# Tuning a minibinder against a Sistotremastrum SHSP domain

The target was an SHSP domain-containing protein from Sistotremastrum, possibly just one domain of it: MSSQPQPTALAHIRSTRQPSHMNRIDLSVNATPTQHVLLAPLGPGFTIESITISAKRGNILAIVAERFDMEADCHYEWQVQFDRDADMGQIHANLDRGMLTVSVRRIPDPTRRP

The starting binder had 85 residues: GKSLEEELEEIDYIFLPIRKDNKTGKRKNFKIPVKNPSPEVVRKALRVVKTNLRYYRKERGKYSSQIRIYSRALRILERLWERAQ

The predicted pose of the binder on its target:
Amino acid sequence: MSSQPQPTALAHIRSTRQPSHMNRIDLSVNATPTQHVLLAPLGPGFTIESITISAKRGNILAIVAERFDMEADCHYEWQVQFDRDADMGQIHANLDRGMLTVSVRRIPDPTRRP
Amino acid sequence: GKSLEEELEEIDYIFLPIRKDNKTGKRKNFKIPVKNPSPEVVRKALRVVKTNLRYYRKERGKYSSQIRIYSRALRILERLWERAQ
Repeated sequence: MSSQPQPTALAHIRSTRQPSHMNRIDLSVNATPTQHVLLAPLGPGFTIESITISAKRGNILAIVAERFDMEADCHYEWQVQFDRDADMGQIHANLDRGMLTVSVRRIPDPTRRP
Repeated sequence: GKSLEEELEEIDYIFLPIRKDNKTGKRKNFKIPVKNPSPEVVRKALRVVKTNLRYYRKERGKYSSQIRIYSRALRILERLWERAQ
């Protein structure tokens, strides 16, 4: 089986709500054989507690983040839609040195669906 | 805008990474199903949020961002507590 990437079939940014381009944060999403991995270079103004992660219908991950070092333009929202093999009940988040990593486990055998 | 109740209707799970892992010092999730939230999980998450709010409120003006963040988490958890009843 080919290991070639399928970027548009694996995940895509569905929507964003964030401050002006001066303070924009660009997400990246990739996959390993076992996980979808989202990376957000938030920088030093965030704590993990300020991040709320929600699993929505349709394999959509919603992330709300607020920075603690600004009084305005501190609110960020993203929605990322993952491929059908995403196990939306198995999401883990880690914030390390300003990098938010959100991993979503992949279902090993997607043919078990419907 | 949508109300919080309307937003929750589209959500299957909320992940609040506020539980501290004593071994690594990193935060872990409270994973909370929105439609049938576990009263035990919600109660534990509420305890964490309320404890942090009590701490941050001791020094007026110093932790306004943290108070805002945990107050939002509190509002979410209170709605989930109502569903867990």

In the starting model, the binder's first strand paired through backbone hydrogen bonds with target Ile53 and Ala55. Its first helix met target Lys56 and Arg57, its second strand reached Ile48 and Gly89, and its third helix lay near Glu49, Glu66 and Phe68. Every structure and binding effect here was computed by a structure prediction model, and none was measured. Each step modified the best design so far, and all substitutions were in the binder.

## Step 1: Pro17Asn

Asparagine in place of Pro17 was predicted to strengthen binding, and it was kept. This first-strand position stayed against target Ile48 but lost contact with Ile51. The contacts don't explain the gain, though proline lacks a backbone NH and often fits poorly in strands.

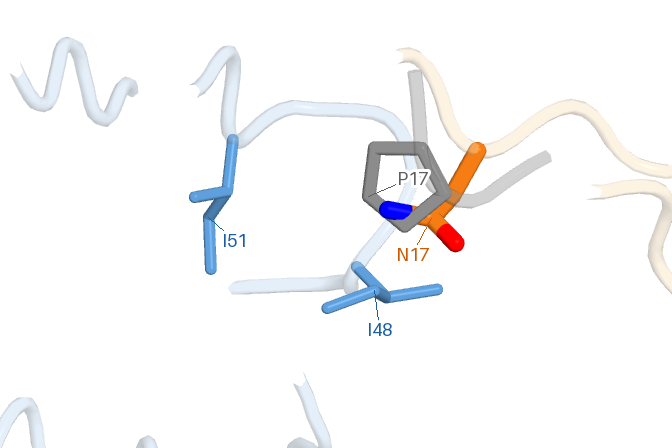
Pro17Asn beside target Ile48 and Ile51, with the old side chain gray, the new one orange and target residues blue. The close-ups each come from a single predicted structure, whose polar contacts are dashed; a bond that most other predictions lack is treated as absent in the text.

## Step 2: Phe15Tyr

Tyrosine in place of Phe15 gave stronger modelled binding than the best design so far, and was carried forward. The residue kept its backbone pairing with target Ile53 and its ring contacts with Ile53 and Ile91, while adding hydrogen bonds to the backbone of Met88 and Gly89. The hydroxyl probably supplied a polar anchor without disturbing the hydrophobic fit.

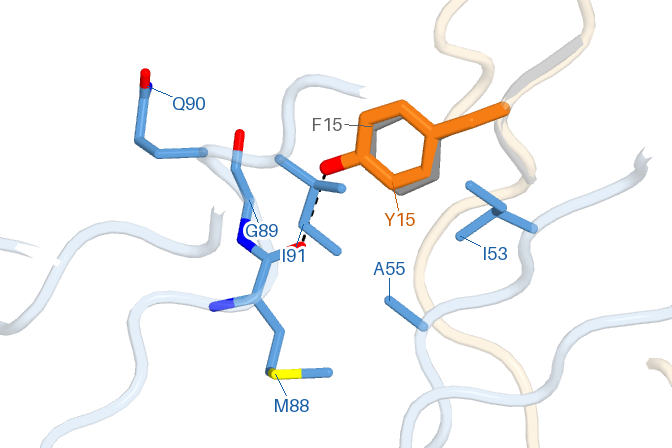
Phe15Tyr with target Ile53, Met88, Gly89 and Ile91.

## Step 3: Arg72Gln

Glutamine in place of Arg72 made the binder a less potent one in the prediction, and was dropped. From the third helix, arginine had hydrogen-bonded to target Thr52 and rested against Val64, whereas glutamine only grazed Glu66. Binder Arg68 also lost its bond to the target's Arg67 backbone, so the cost may not have been purely local.

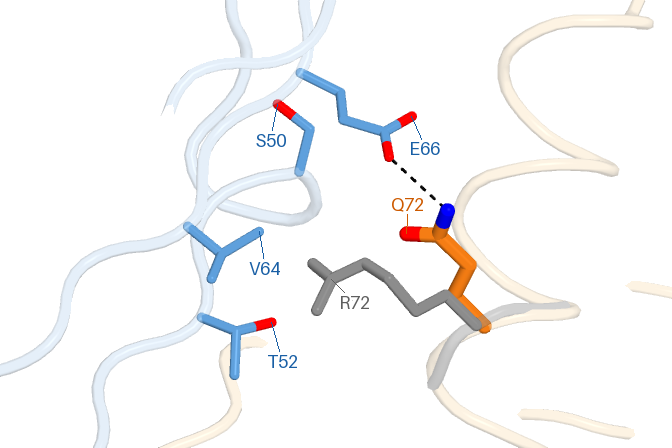
Arg72Gln near target Thr52, Val64 and Glu66.

## Step 4: Glu10Lys, Arg19Val, Tyr70Phe

Lysine, valine and phenylalanine in place of Glu10, Arg19 and Tyr70 weakened predicted binding greatly, and were discarded. Position 10, in the first helix, lost its salt bridge to target Lys56 and put a positive charge beside Lys56 and Arg57. Val19 gave up a salt bridge to target Glu49 but gained a backbone bond there, and Phe70 still touched Glu49. The charge reversal was a plausible cause, though it wasn't isolated.

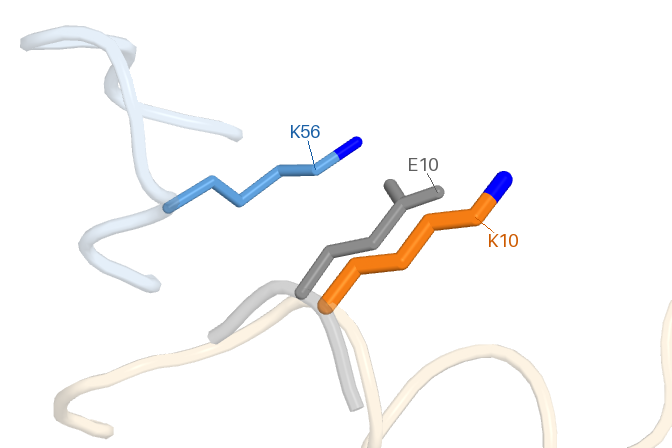
Glu10Lys beside target Lys56.

## Step 5: Tyr13Ile, Ala73Leu

Isoleucine in place of Tyr13, with leucine in place of Ala73, was predicted to benefit binding, and both were kept. Ile13 retained the backbone pairing with target Ala55 but shed tyrosine's contacts with Ala55, Met88 and Gly89. Leu73 brushed target Glu49 and Thr52, and binder Ile14 settled against Thr52, while backbone bonds to Arg57 disappeared. Isoleucine's preference for strands may have helped, but these mixed changes offer no clear explanation.

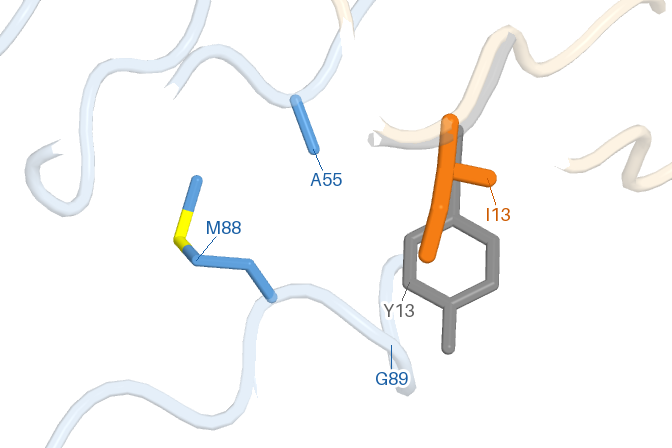
Tyr13Ile near target Ala55, Met88 and Gly89.

## Step 6: Glu9Gln, Glu10Met, Arg19Ile, Leu73Lys

Glutamine, methionine, isoleucine and lysine in place of Glu9, Glu10, Arg19 and Leu73 weakened modelled binding, and none was retained. The salt bridges from position 10 to target Lys56 and from position 19 to Glu49 both vanished. New hydrogen bonds from Met10 and Lys73, to the backbone of target Arg57 and Glu49 respectively, apparently didn't compensate. Position 9 made no lasting contact either way.

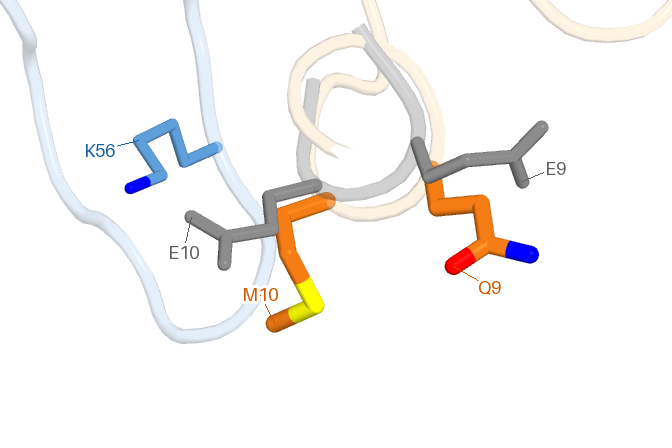
Glu10Met and Glu9Gln with target Lys56.

## Step 7: Ile13Gln, Leu16Met, Arg68Gly, Arg72Ile

With glutamine, methionine, glycine and isoleucine in place of Ile13, Leu16, Arg68 and Arg72, predicted binding was far weaker, and the set was rejected. The model could no longer place the binder reliably. Arg68 had formed a salt bridge with target Glu66, Leu16 and Arg72 had met Thr52, and Ile13 had paired with Ala55. Glycine also tends to destabilize helices, so several causes were possible.

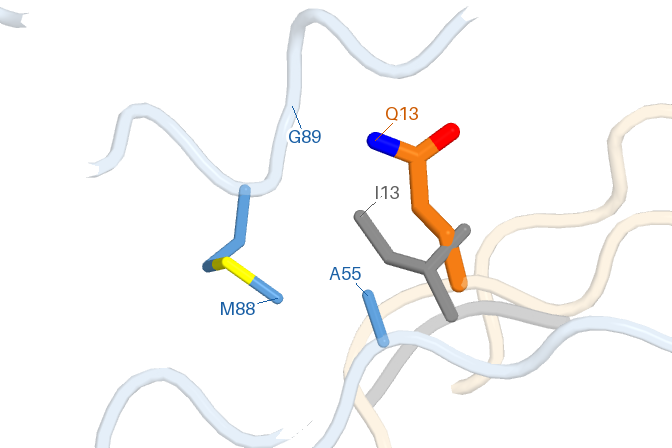
Ile13Gln near target Ala55, Met88 and Gly89.

## Step 8: Asn17Ser, Ile18Tyr, Lys31Arg, Tyr70Val

Serine, tyrosine, arginine and valine in place of Asn17, Ile18, Lys31 and Tyr70 rendered the binder less potent in the model, and were set aside. Ser17 still met target Ile48, and Tyr18 leaned on Glu49. However, Val70 lost tyrosine's hold on Glu49, and second-strand Arg31 kept the hydrogen bond to target Gly89 without lysine's close fit. No single loss could be blamed.

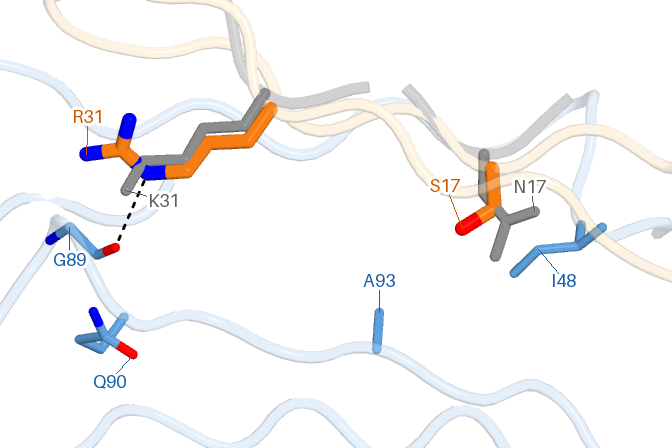
Asn17Ser and Lys31Arg with target Ile48, Gly89, Gln90 and Ala93.

## Step 9: Glu10Tyr

Tyrosine in place of Glu10 weakened expected binding sharply, and was not kept. No dependable binding arrangement emerged once the acid paired with target Lys56 became a bulky, neutral ring. This lone substitution, together with the earlier lysine and methionine variants, suggested that negative charge mattered here.

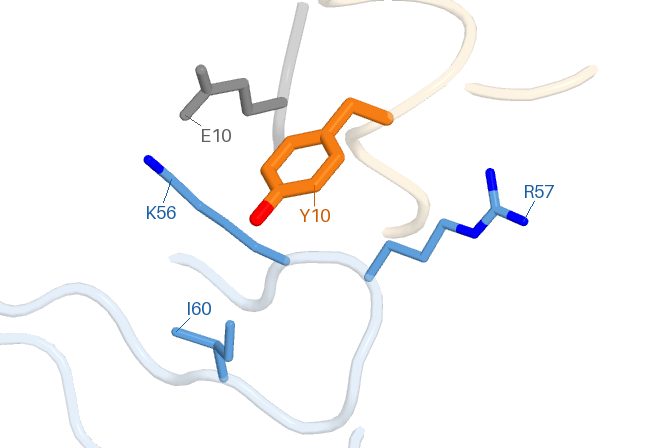
Glu10Tyr near target Lys56, Arg57 and Ile60.

## Step 10: Ile69Ser

Serine in place of Ile69 was predicted to be detrimental to binding, so isoleucine stayed. From the third helix, it had nestled against target Glu49, Ser50 and Phe68. Serine kept only Ser50 and added a hydrogen bond to Glu66. Although backbone bonds to target Arg57 returned elsewhere, the lost nonpolar bulk probably counted for more.

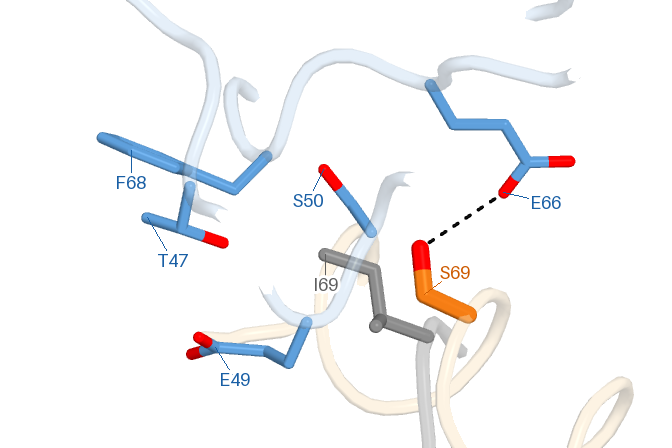
Ile69Ser among target Glu49, Ser50, Glu66 and Phe68.

## Step 11: Ile13Ala, Asn17Tyr, Arg19Gln, Tyr70Leu

Alanine, tyrosine, glutamine and leucine in place of Ile13, Asn17, Arg19 and Tyr70 greatly weakened computed binding, and were discarded. The binder shifted on the target. Ala13 still paired with target Ala55 and Tyr17 reached Ala93, but Gln19 let go of Thr47 and Glu49, and Leu70 hardly reached Glu49. Binder Ser65 also lost its bond to target Phe68, suggesting a disturbance spread across the interface.

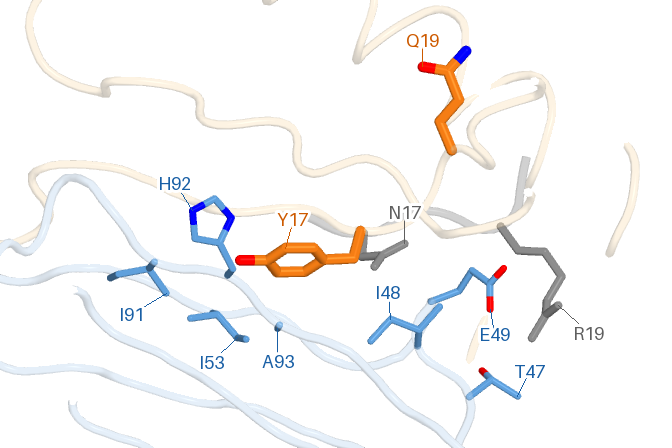
Asn17Tyr and Arg19Gln near target Thr47, Ile48, Glu49 and Ala93.

## Step 12: Glu9Asp, Asn22Leu, Asn29Glu, Tyr70Leu

Aspartate, leucine, glutamate and leucine in place of Glu9, Asn22, Asn29 and Tyr70 gave stronger predicted binding, and this became the best design so far. Asp9 made a backbone hydrogen bond to target Arg57, Glu29 skimmed Ile91 and His92, and Leu22 stayed off the interface. Binder Arg19 and Arg27 gained backbone-mediated bonds to target Glu49 and Ala93. These gains may have outweighed position 70's lost hydrogen bond to Glu49.

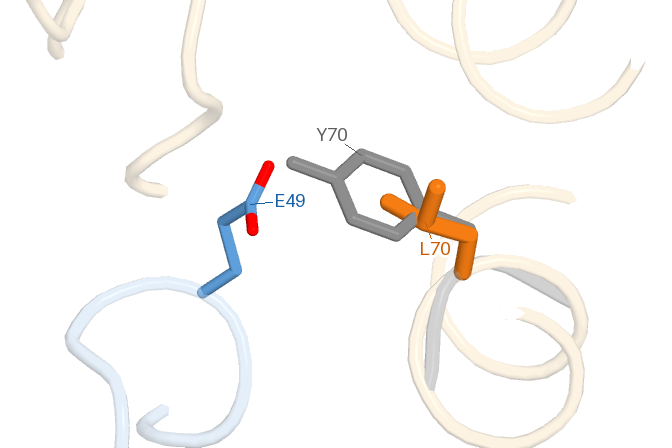
Tyr70Leu beside target Glu49.

## Step 13: Asp12Tyr, Arg19Met, Arg27Pro, Lys35Arg

Tyrosine, methionine, proline and arginine in place of Asp12, Arg19, Arg27 and Lys35 left the binder far less potent by prediction, and were dropped. Its position on the target became uncertain. Asp12 had paired with target Ala55, Arg19 had held Glu49, and Arg27 had bridged Ile48 and Ala93. Proline might have disrupted the second strand, while Arg35 preserved a positive charge that had sat near target Arg57.

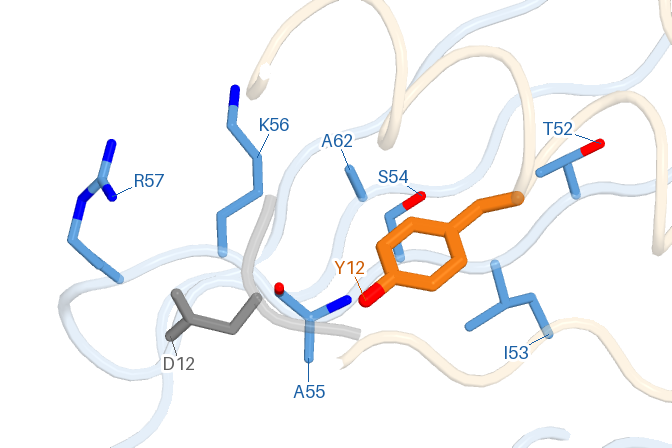
Asp12Tyr laid onto the earlier design's pose, near target Ser54, Ala55, Lys56 and Arg57.

## Step 14: Asp12Tyr, Ile13Phe, Ile69Val

Tyrosine, phenylalanine and valine in place of Asp12, Ile13 and Ile69 severely weakened modelled binding, and were rejected. Again, no trustworthy complex resulted. Both strand residues paired with target Ala55 had become aromatic, and position 69 had shrunk. Tyr12, shared with the previous step, was a suspect but was never tested alone.

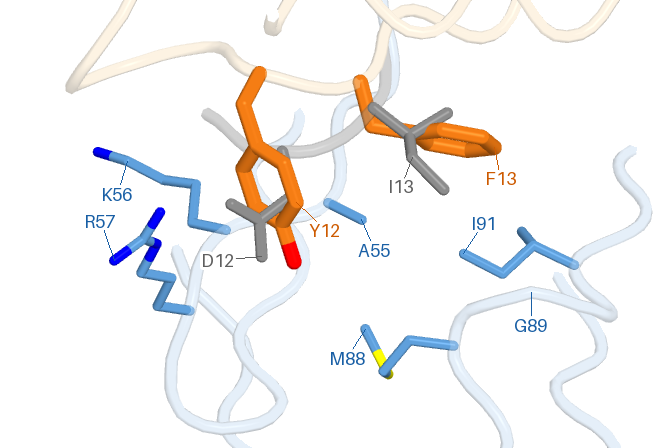
Asp12Tyr and Ile13Phe near target Ala55, Lys56, Arg57 and Met88.

## Step 15: Lys20Ile

Isoleucine in place of Lys20 was predicted to be about neutral for binding, and was not adopted. Neither side chain engaged the target from this loop. Elsewhere, binder Glu29 gained a bond to target His92 while Asp9 lost its bond to Arg57.

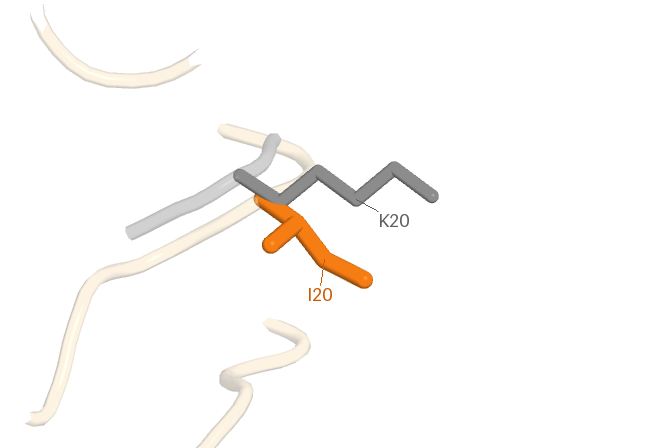
Lys20Ile, with no target residue close enough to draw.

## Step 16: Arg72Asn

Asparagine in place of Arg72 left predicted binding roughly unchanged, and arginine was retained. Its hydrogen bond to target Thr52 and salt bridge to Glu66 gave way to a glancing contact with Glu66. The contacts don't explain why this was tolerated when glutamine was not, though the surrounding design had changed since then.

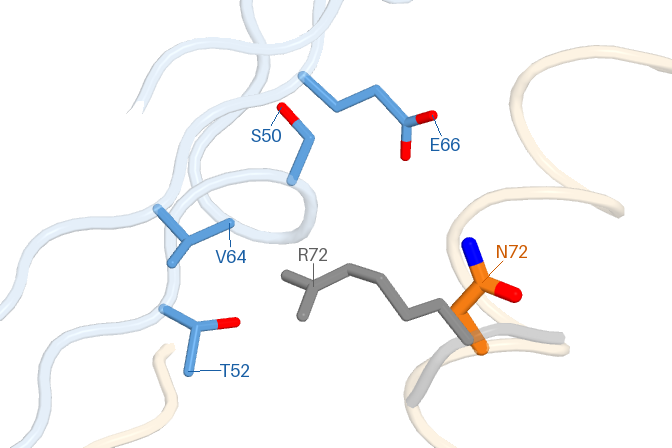
Arg72Asn near target Thr52, Val64 and Glu66.

## Step 17: Arg19Pro, Lys44Glu, Leu70Tyr

Proline, glutamate and tyrosine in place of Arg19, Lys44 and Leu70 gave stronger computed binding, and all were carried forward. Pro19 stayed against target Glu49 but surrendered arginine's polar bonds, so that salt bridge was evidently dispensable here. Tyr70 recovered its hydrogen bond to Glu49, and Glu44 lay away from the interface. Binder Asn17 now paired with the Glu49 backbone and Ser64 bonded to target Glu71. Extended strand pairing may have helped, but no substitution was isolated.

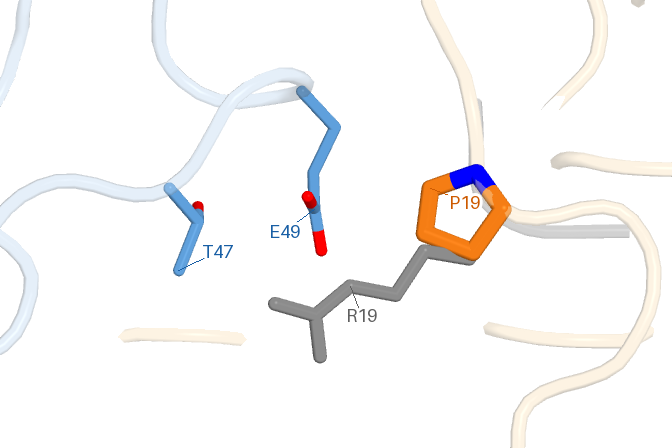
Arg19Pro beside target Thr47 and Glu49.

## Step 18: Ile11Leu, Tyr15Arg, Lys31Arg

Leucine in place of Ile11, with arginine in place of both Tyr15 and Lys31, made the binder much less potent in the prediction, and the set was discarded. Leu11 added contact with target Lys56. Arg15 kept its backbone pairing and still touched Ile91, but lost the ring's fit against Ile53 and the bonds to Met88 and Gly89. Arg31 also lost its Gly89 bond, so loosening around that target loop was a likely cause.

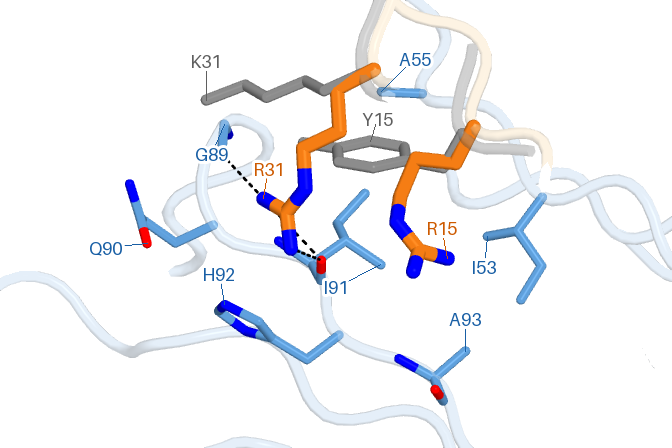
Tyr15Arg and Lys31Arg near target Ile53, Gly89 and Ile91.

## The resulting design

The best design overall came from step 17, with a confidently modelled interface and far better predicted binding than the start: GKSLEEELDEIDIIYLNIPKDLKTGKRKEFKIPVKNPSPEVVREALRVVKTNLRYYRKERGKYSSQIRIYSRLLRILERLWERAQ

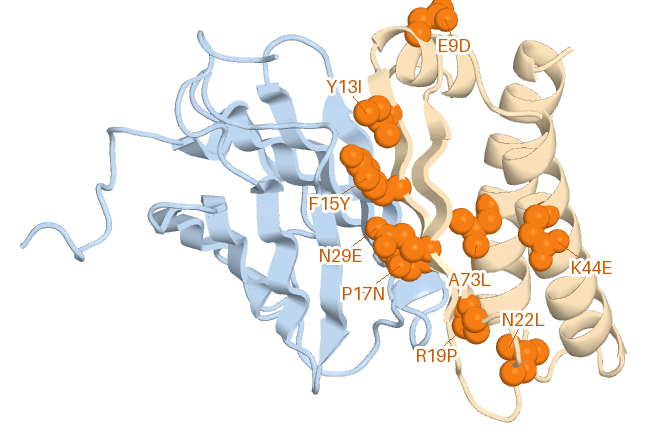
The final complex, with the target pale blue, the binder pale orange and side chains that differ from the start as orange spheres.

## What this target wants

The predictions favored a binder strand paired with target Glu49, Ile53 and Ala55 through binder positions 12, 13, 15 and 17. The clearest side-chain preferences were tyrosine at 15, covering target Ile53 and Ile91 while bonding to the Met88–Gly89 backbone; glutamate at 10, facing Lys56; and a bulky nonpolar residue at 69, against Ser50 and Phe68. Asparagine was preferred over proline at 17.

With less direct evidence, they favored binder Lys31 beside target Gly89, Arg27 beside Ile48, Arg68 opposite Glu66 and Tyr70 against Glu49. Positions 19, 70 and 72 accepted some alternatives, depending on context. The predictions argued against removing the acid at 10 or making 69 small and polar, and, from combined substitutions only, against tyrosine at 12 or arginine at 15 and 31.